# Nanobody edits against RNA polymerase factor sigma-70

The target is RNA polymerase factor sigma-70 from Planctomycetota, possibly a single domain of it.

Target sequence: MSENNPLQDQLLNDAKSGSPEAVDRLISHHREPLRRMINNRIDPALSARVDASDIVQDVMLEAHRRLSDYLRNPEAMPFHLWLRHIALDHIIDAHRKHRLAKRRSLDREKPLVISGMNDHSSIELAGQLLANEVTPASAAIHAELKGRLDAAINLLEPDDREVVLMRHAEQMTNHEVSALLGVTEAAASMRYLRAVRKLRSGLLPGGL

Starting nanobody, numbered sequentially: EVQLVESGGGLVQAGGSLRLSCVASGITLSGRFMAWYRQPPGNERDWVATIYLGYKNYADSVKGRFTVSRDNAKNTLYLQMNSLEPEDTATYYCWDFSKNIWGQGTLVTVSS

Backbone model:
Amino acid sequence: MSENNPLQDQLLNDAKSGSPEAVDRLISHHREPLRRMINNRIDPALSARVDASDIVQDVMLEAHRRLSDYLRNPEAMPFHLWLRHIALDHIIDAHRKHRLAKRRSLDREKPLVISGMNDHSSIELAGQLLANEVTPASAAIHAELKGRLDAAINLLEPDDREVVLMRHAEQMTNHEVSALLGVTEAAASMRYLRAVRKLRSGLLPGGL
Amino acid sequence: EVQLVESGGGLVQAGGSLRLSCVASGITLSGRFMAWYRQPPGNERDWVATIYLGYKNYADSVKGRFTVSRDNAKNTLYLQMNSLEPEDTATYYCWDFSKNIWGQGTLVTVSS
């Protein structure tokens, strides 16, 4: 049962049976993936004003409050997509509050560009994109590559950036991405490949 | 103010078809997590269908007969119901996940 989520399936079954411990464990099991998703999707300017951990905590509380409703019809949506939607709602709300605050100081701050991916995910993706190249040997080279990847992700068109974040920050399969976008798996793969090619061009030496 | 308004219900003979509409005001439906539920007389609400971006799913009792869709230009969610059976008799509601709001419902009666 290697690629399904047997711990999640067990915890879902136990939560349906009314176990409060299973509810807590189910939601806690998703804490770190959610933290990565939220951290990867927050605008850089917002991260200076709002701690991503506070957003994670709000998402966990709402998920806990609504879990019994979800459990009445868990076949309506896979649990990870349900939780992802709660998180997206909270990210949108946080950005809306930031934009209202930014209107008062619009001409005074130029936000730094950040990829929306944490350091670990960025280094893993950089490694995948450069698999046929010499592996970086030093921390300084890793930091430079992470910075260049972050910049390249932020320069992508929104649709291309969304596919990259779904695949790498949220660890969705191509099948899941295709279902979410309402396109064939082949079309989802082609959109992903296009986005990856653009990122690779941004990482290679010489303009790359 | 966000509102969901269902329409298209009515009396139909078994084997017939009906299309329900849910028109939204105060929000844009594009990409939203929404669902159809139904409440048979004297019973609890049952889930019927879900739509989120391109994801769609259906209760086993309606698979192959019902189709959920959305028209972003009209800001409207649809439920196409084919091969209707007397057991499909219910008040049908649309629901928005993020706002946790329901429409007023539209009654579907399927006679034999």

Nothing here is measured; all structures and effects on binding are predictions.

## G54R and S98L

Predicted affinity drops sharply with G54R and S98L. In the baseline, G54 in CDR2 makes a backbone hydrogen bond with target L180, and S98 in CDR3 bonds to target H85 and D89. The variant has no reliable pose, so neither larger side chain can be singled out.

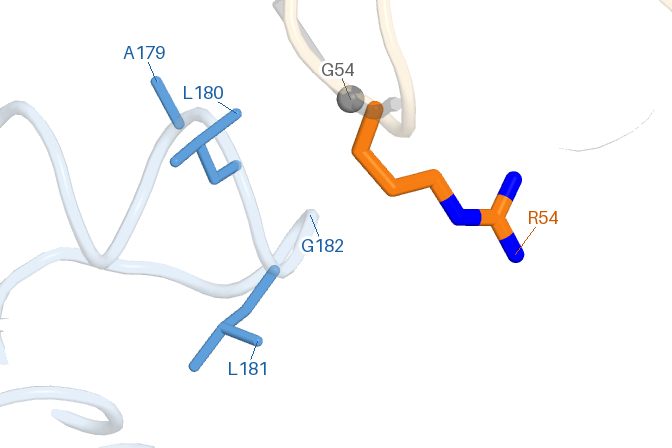
G54R beside target A179, L180, L181 and G182, with the old side chain gray, the new one orange and target residues blue. These views use one predicted model apiece and draw its polar contacts as dashes; some don't hold up in repeat predictions, and the text doesn't count them.

## L53Q and G54E

In silico, affinity declines with L53Q and G54E. Q53 packs against target L180 as the leucine does, while E54 keeps the backbone bond and adds contact with target L181 and G182. These contacts do not explain the loss.

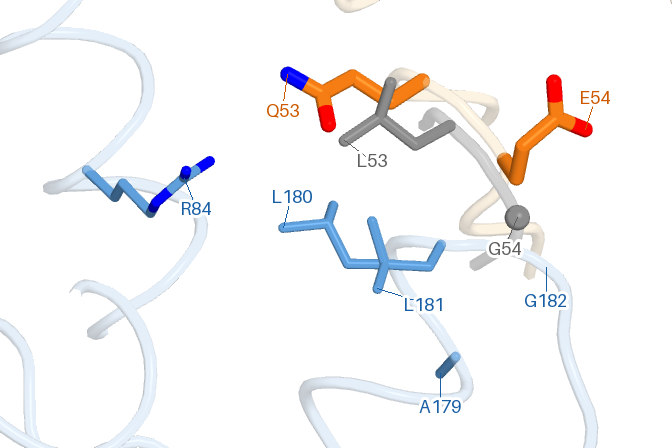
L53Q and G54E with target R84 and A179 to G182.

## T50M and F97W

On this prediction, T50M and F97W make binding much weaker. T50 only grazes target A76 and M77, whereas F97 nestles among target R66, W82, H85 and I86. Extra bulk may crowd either site, but the variant cannot be placed with confidence.

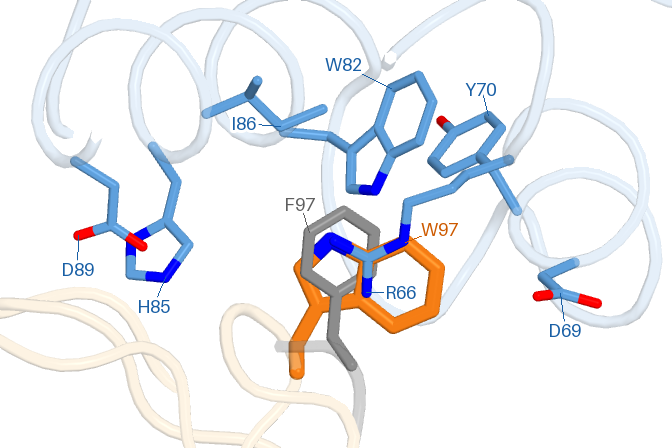
F97W among target R66, W82, H85 and I86.

## F33R and G54N

With F33R and G54N, the modelled binder holds far less tightly. F33 in CDR1 lies against target M77, W82 and H85, a largely nonpolar patch that probably suits a ring better than a charge. No dependable pose emerges, and G54N may contribute.

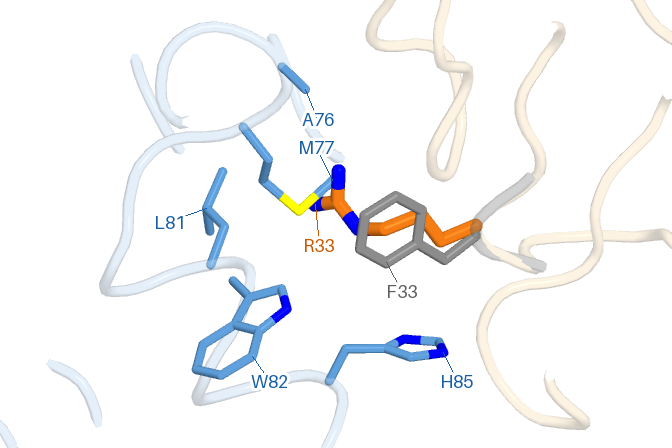
F33R, laid onto the baseline pose, near target M77, W82 and H85.

## Y52R and F97I

If Y52R and F97I are made, binding is expected to be much worse. R52 gains a salt bridge to target E170 but gives up the tyrosine's contacts with target M77 and R84. I97 touches target M77 in place of the ring's packing against R66, W82, H85 and I86. The pose shifts, and new charge pairs apparently cannot replace the aromatic packing.

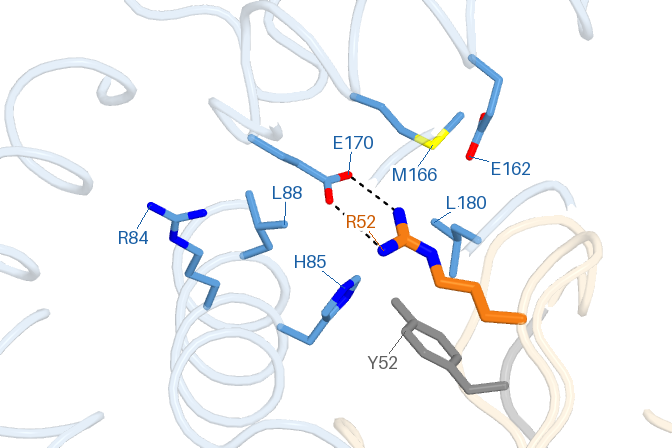
Y52R with target R84, H85, E170 and L180.

## F33W and G54Q

F33W and G54Q leave predicted affinity lower. W33 keeps the phenylalanine's partners and adds a backbone hydrogen bond to target H85. Q54 leans on target L181 but lacks the glycine's bond to target L180, a possible source of the loss.

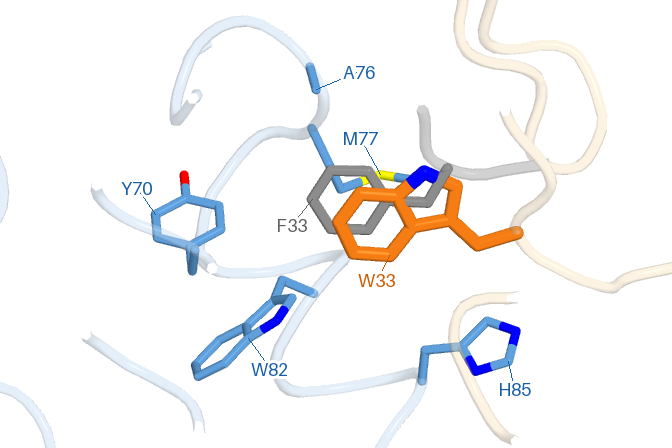
F33W against target M77, W82 and H85.

## L53R and Y55R

Computed affinity falls steeply with L53R and Y55R. In the baseline, L53 touches target L180, while Y55 covers target M77 and P78 and pairs its backbone with target A179. Two added charges may disturb this nonpolar packing, though there is no trustworthy pose to show it.

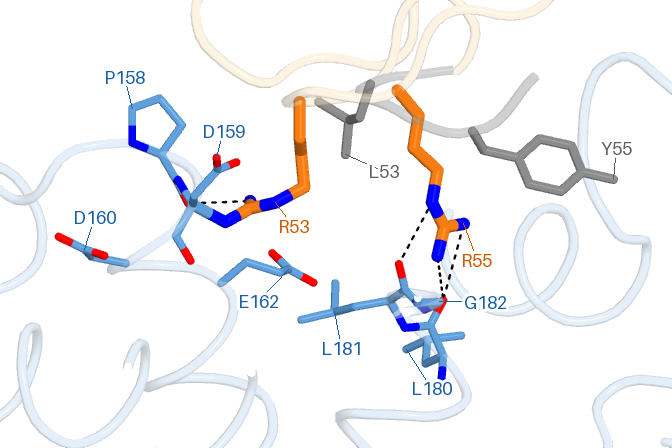
L53R and Y55R near target D159, E162, L180 and L181.

## T50S and L53Y

In silico, the T50S and L53Y variant falls far below the baseline. S50 makes no stable contact, and position 53 leaves target L180 for P158, D159 and E162. The binder shifts, losing F33's packing against target W82 and that of Y52 and Y55 against target M77, which probably outweighs the gains.

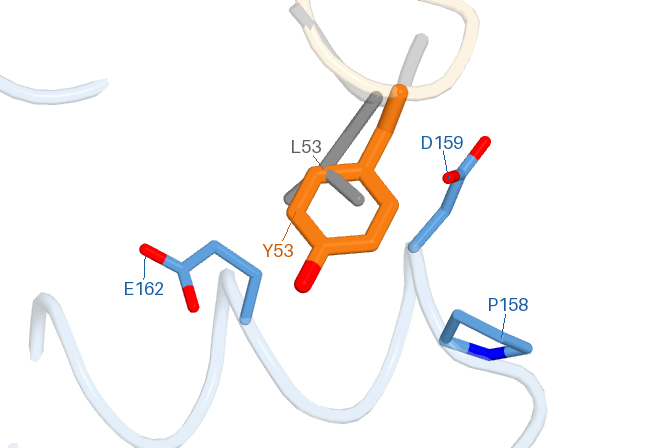
L53Y by target P158, D159 and E162, with the old binder laid onto the new pose.

## F33W and G54E

On this prediction, F33W and G54E weaken binding greatly. W33 retains the ring contacts, E54 trades the bond to target L180 for packing against L181, and S98 loses its bond to target H85. Only residue 54 differs from the F33W and G54Q variant, so glutamate seems the poorer fit here, perhaps because its charge has no partner.

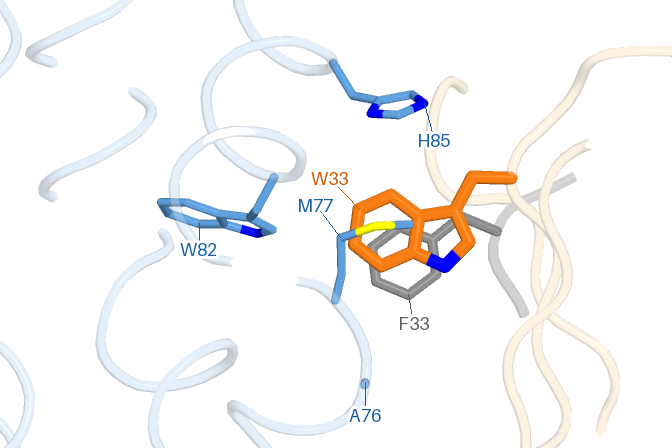
F33W beside target A76, M77, W82 and H85.

## Y52F and L53Y

With Y52F and L53Y, the binder is predicted to hold much less tightly. Y52 hydrogen-bonds to target R84 and H85, and phenylalanine lacks its hydroxyl. L53Y adds bulk beside target L180. Without a reliable pose, the cause stays open.

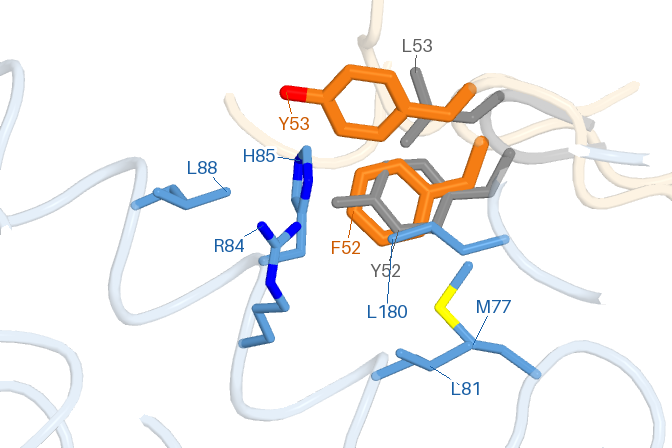
Y52F and L53Y with target M77, R84, H85 and L180.

## F97Y and S98N

If F97Y and S98N are made, the binder is expected to bind about equally well. Y97 gains a hydrogen bond to target W82 but stops packing against H85 and I86. N98 preserves the serine's bonds to target H85 and D89 and also rests on H85. Gains and losses may cancel, and the starting design remains the baseline.

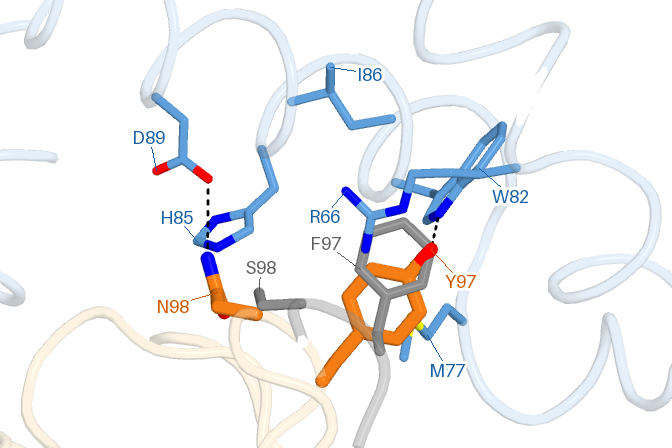
F97Y and S98N among target R66, W82, H85, I86 and D89.

## Y52F and L53G

Y52F and L53G leave computed affinity far lower. F52 still touches target M77 and L180 but no longer engages R84 or H85, and G53 scarcely reaches target L180. Binder F33 and Y55 also lose packing, suggesting that the edited pair supports the wider interface.

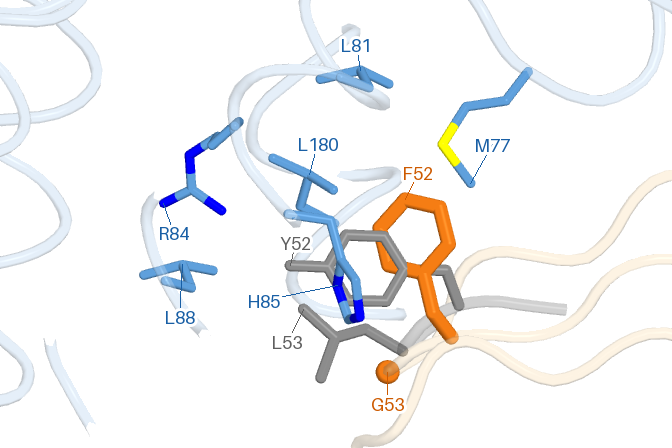
Y52F and L53G near target M77, R84, H85 and L180.

## Y52I and Y55D

Predicted affinity is far down with Y52I and Y55D. The edits remove two rings that together cover target M77, P78, H85 and L180. Smaller side chains, one charged, probably cover this surface poorly, although the variant's pose is uncertain.

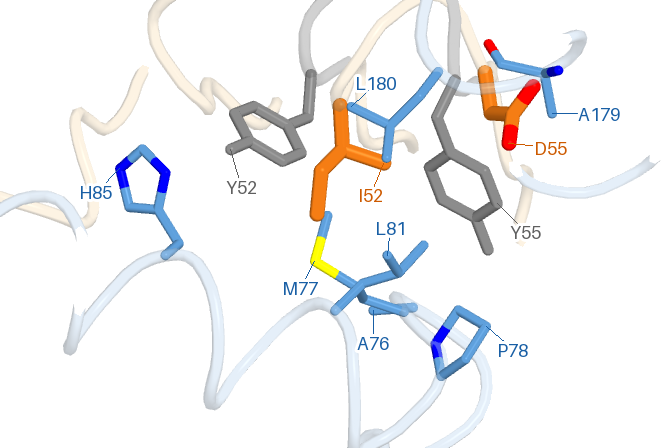
Y52I and Y55D, laid onto the baseline pose, with target M77, P78, H85 and L180.

## F33Y and Y55R

In silico, affinity improves with F33Y and Y55R, and this variant becomes the baseline. Y33 keeps the packing against target M77, W82 and H85. R55 retains the tyrosine's contacts with target M77 and P78, and exchanges the bond to target A179 for packing against L181 and a bond to its backbone. Arginine's long stem and polar tip plausibly suit this site, though the edits are not separated. The earlier loss with Y55R may therefore reflect its pairing with L53R.

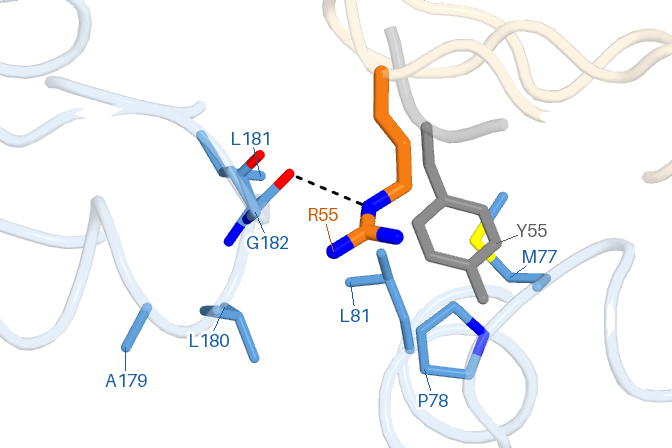
Y55R beside target M77, P78, A179 and L181.

## Y33M and Y52W

On this prediction, Y33M and Y52W make binding weaker than the new baseline. M33 loses the ring's contact with target W82. W52 keeps target L81 and H85, adds a bond to H85, and exchanges M77 for L180 and L181. Thinner packing around target M77 and W82 may be the cost, and neither edit is kept.

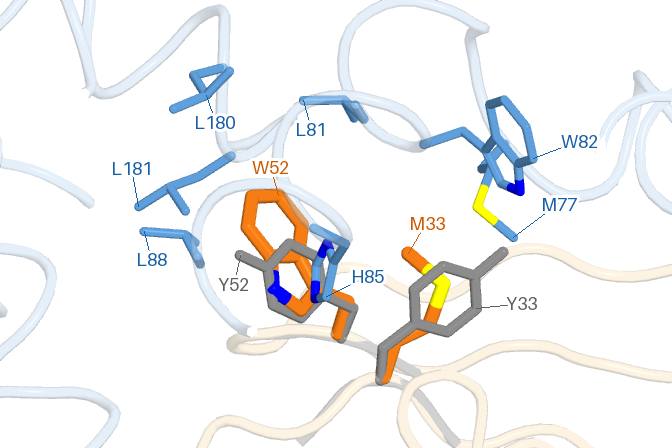
Y33M and Y52W with target M77, W82, H85, L180 and L181.

## Y33W and G54E

With Y33W and G54E, the modelled binder holds more tightly, and both edits are carried forward. W33 keeps the tyrosine's three partners. Whereas G54 only brushes target R191, E54 forms a salt bridge with it and packs against target V183. Binder R70 and N72 also gain bonds to target D159.

W33 and E54 fare far worse in the earlier variant, which differs from this one only by having Y55. R55 may therefore position the loop so that the glutamate finds a partner.

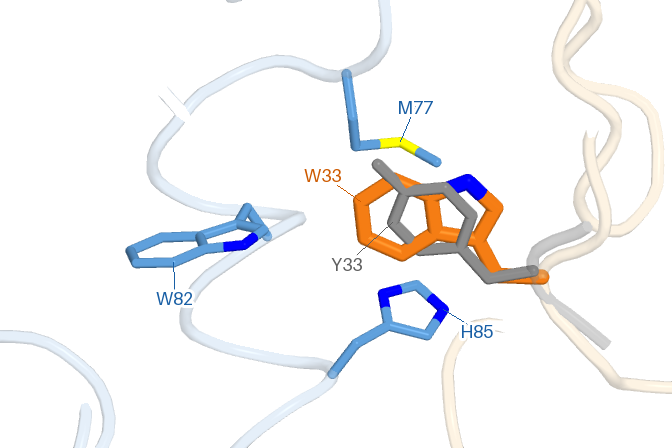
Y33W against target M77, W82 and H85.

## F33W, G54E and Y55R together

The best design carries these three edits and is predicted to bind far better than the start, with a confidently modelled interface.

Final sequence: EVQLVESGGGLVQAGGSLRLSCVASGITLSGRWMAWYRQPPGNERDWVATIYLERKNYADSVKGRFTVSRDNAKNTLYLQMNSLEPEDTATYYCWDFSKNIWGQGTLVTVSS

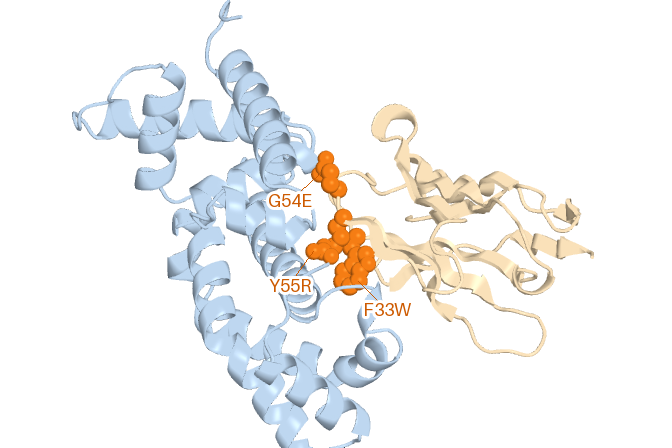
The whole final complex, target pale blue and binder pale orange, with the F33W, G54E and Y55R side chains as orange spheres.

## What the predictions favor

The predictions favor aromatic rings at binder positions 33 and 97, around target W82 and H85, and tyrosine at 52 against target H85. Position 98 suits a small hydrogen-bonding side chain facing target D89. In CDR2, they favor leucine at 53, arginine at 55 bonding to the target backbone at A179 and L180, and, alongside that arginine, glutamate at 54 paired with target R191. Unedited W47 covers target N73, E75 and A76, while binder S30, R70 and N72 offer polar partners to the target's acidic E157 and D159 patch.

They disfavor non-aromatic residues at 33 or 97, added bulk as large as tryptophan at 97, replacing Y52 or L53, and replacing G54 while Y55 remains, although each of these cautions rests on paired edits.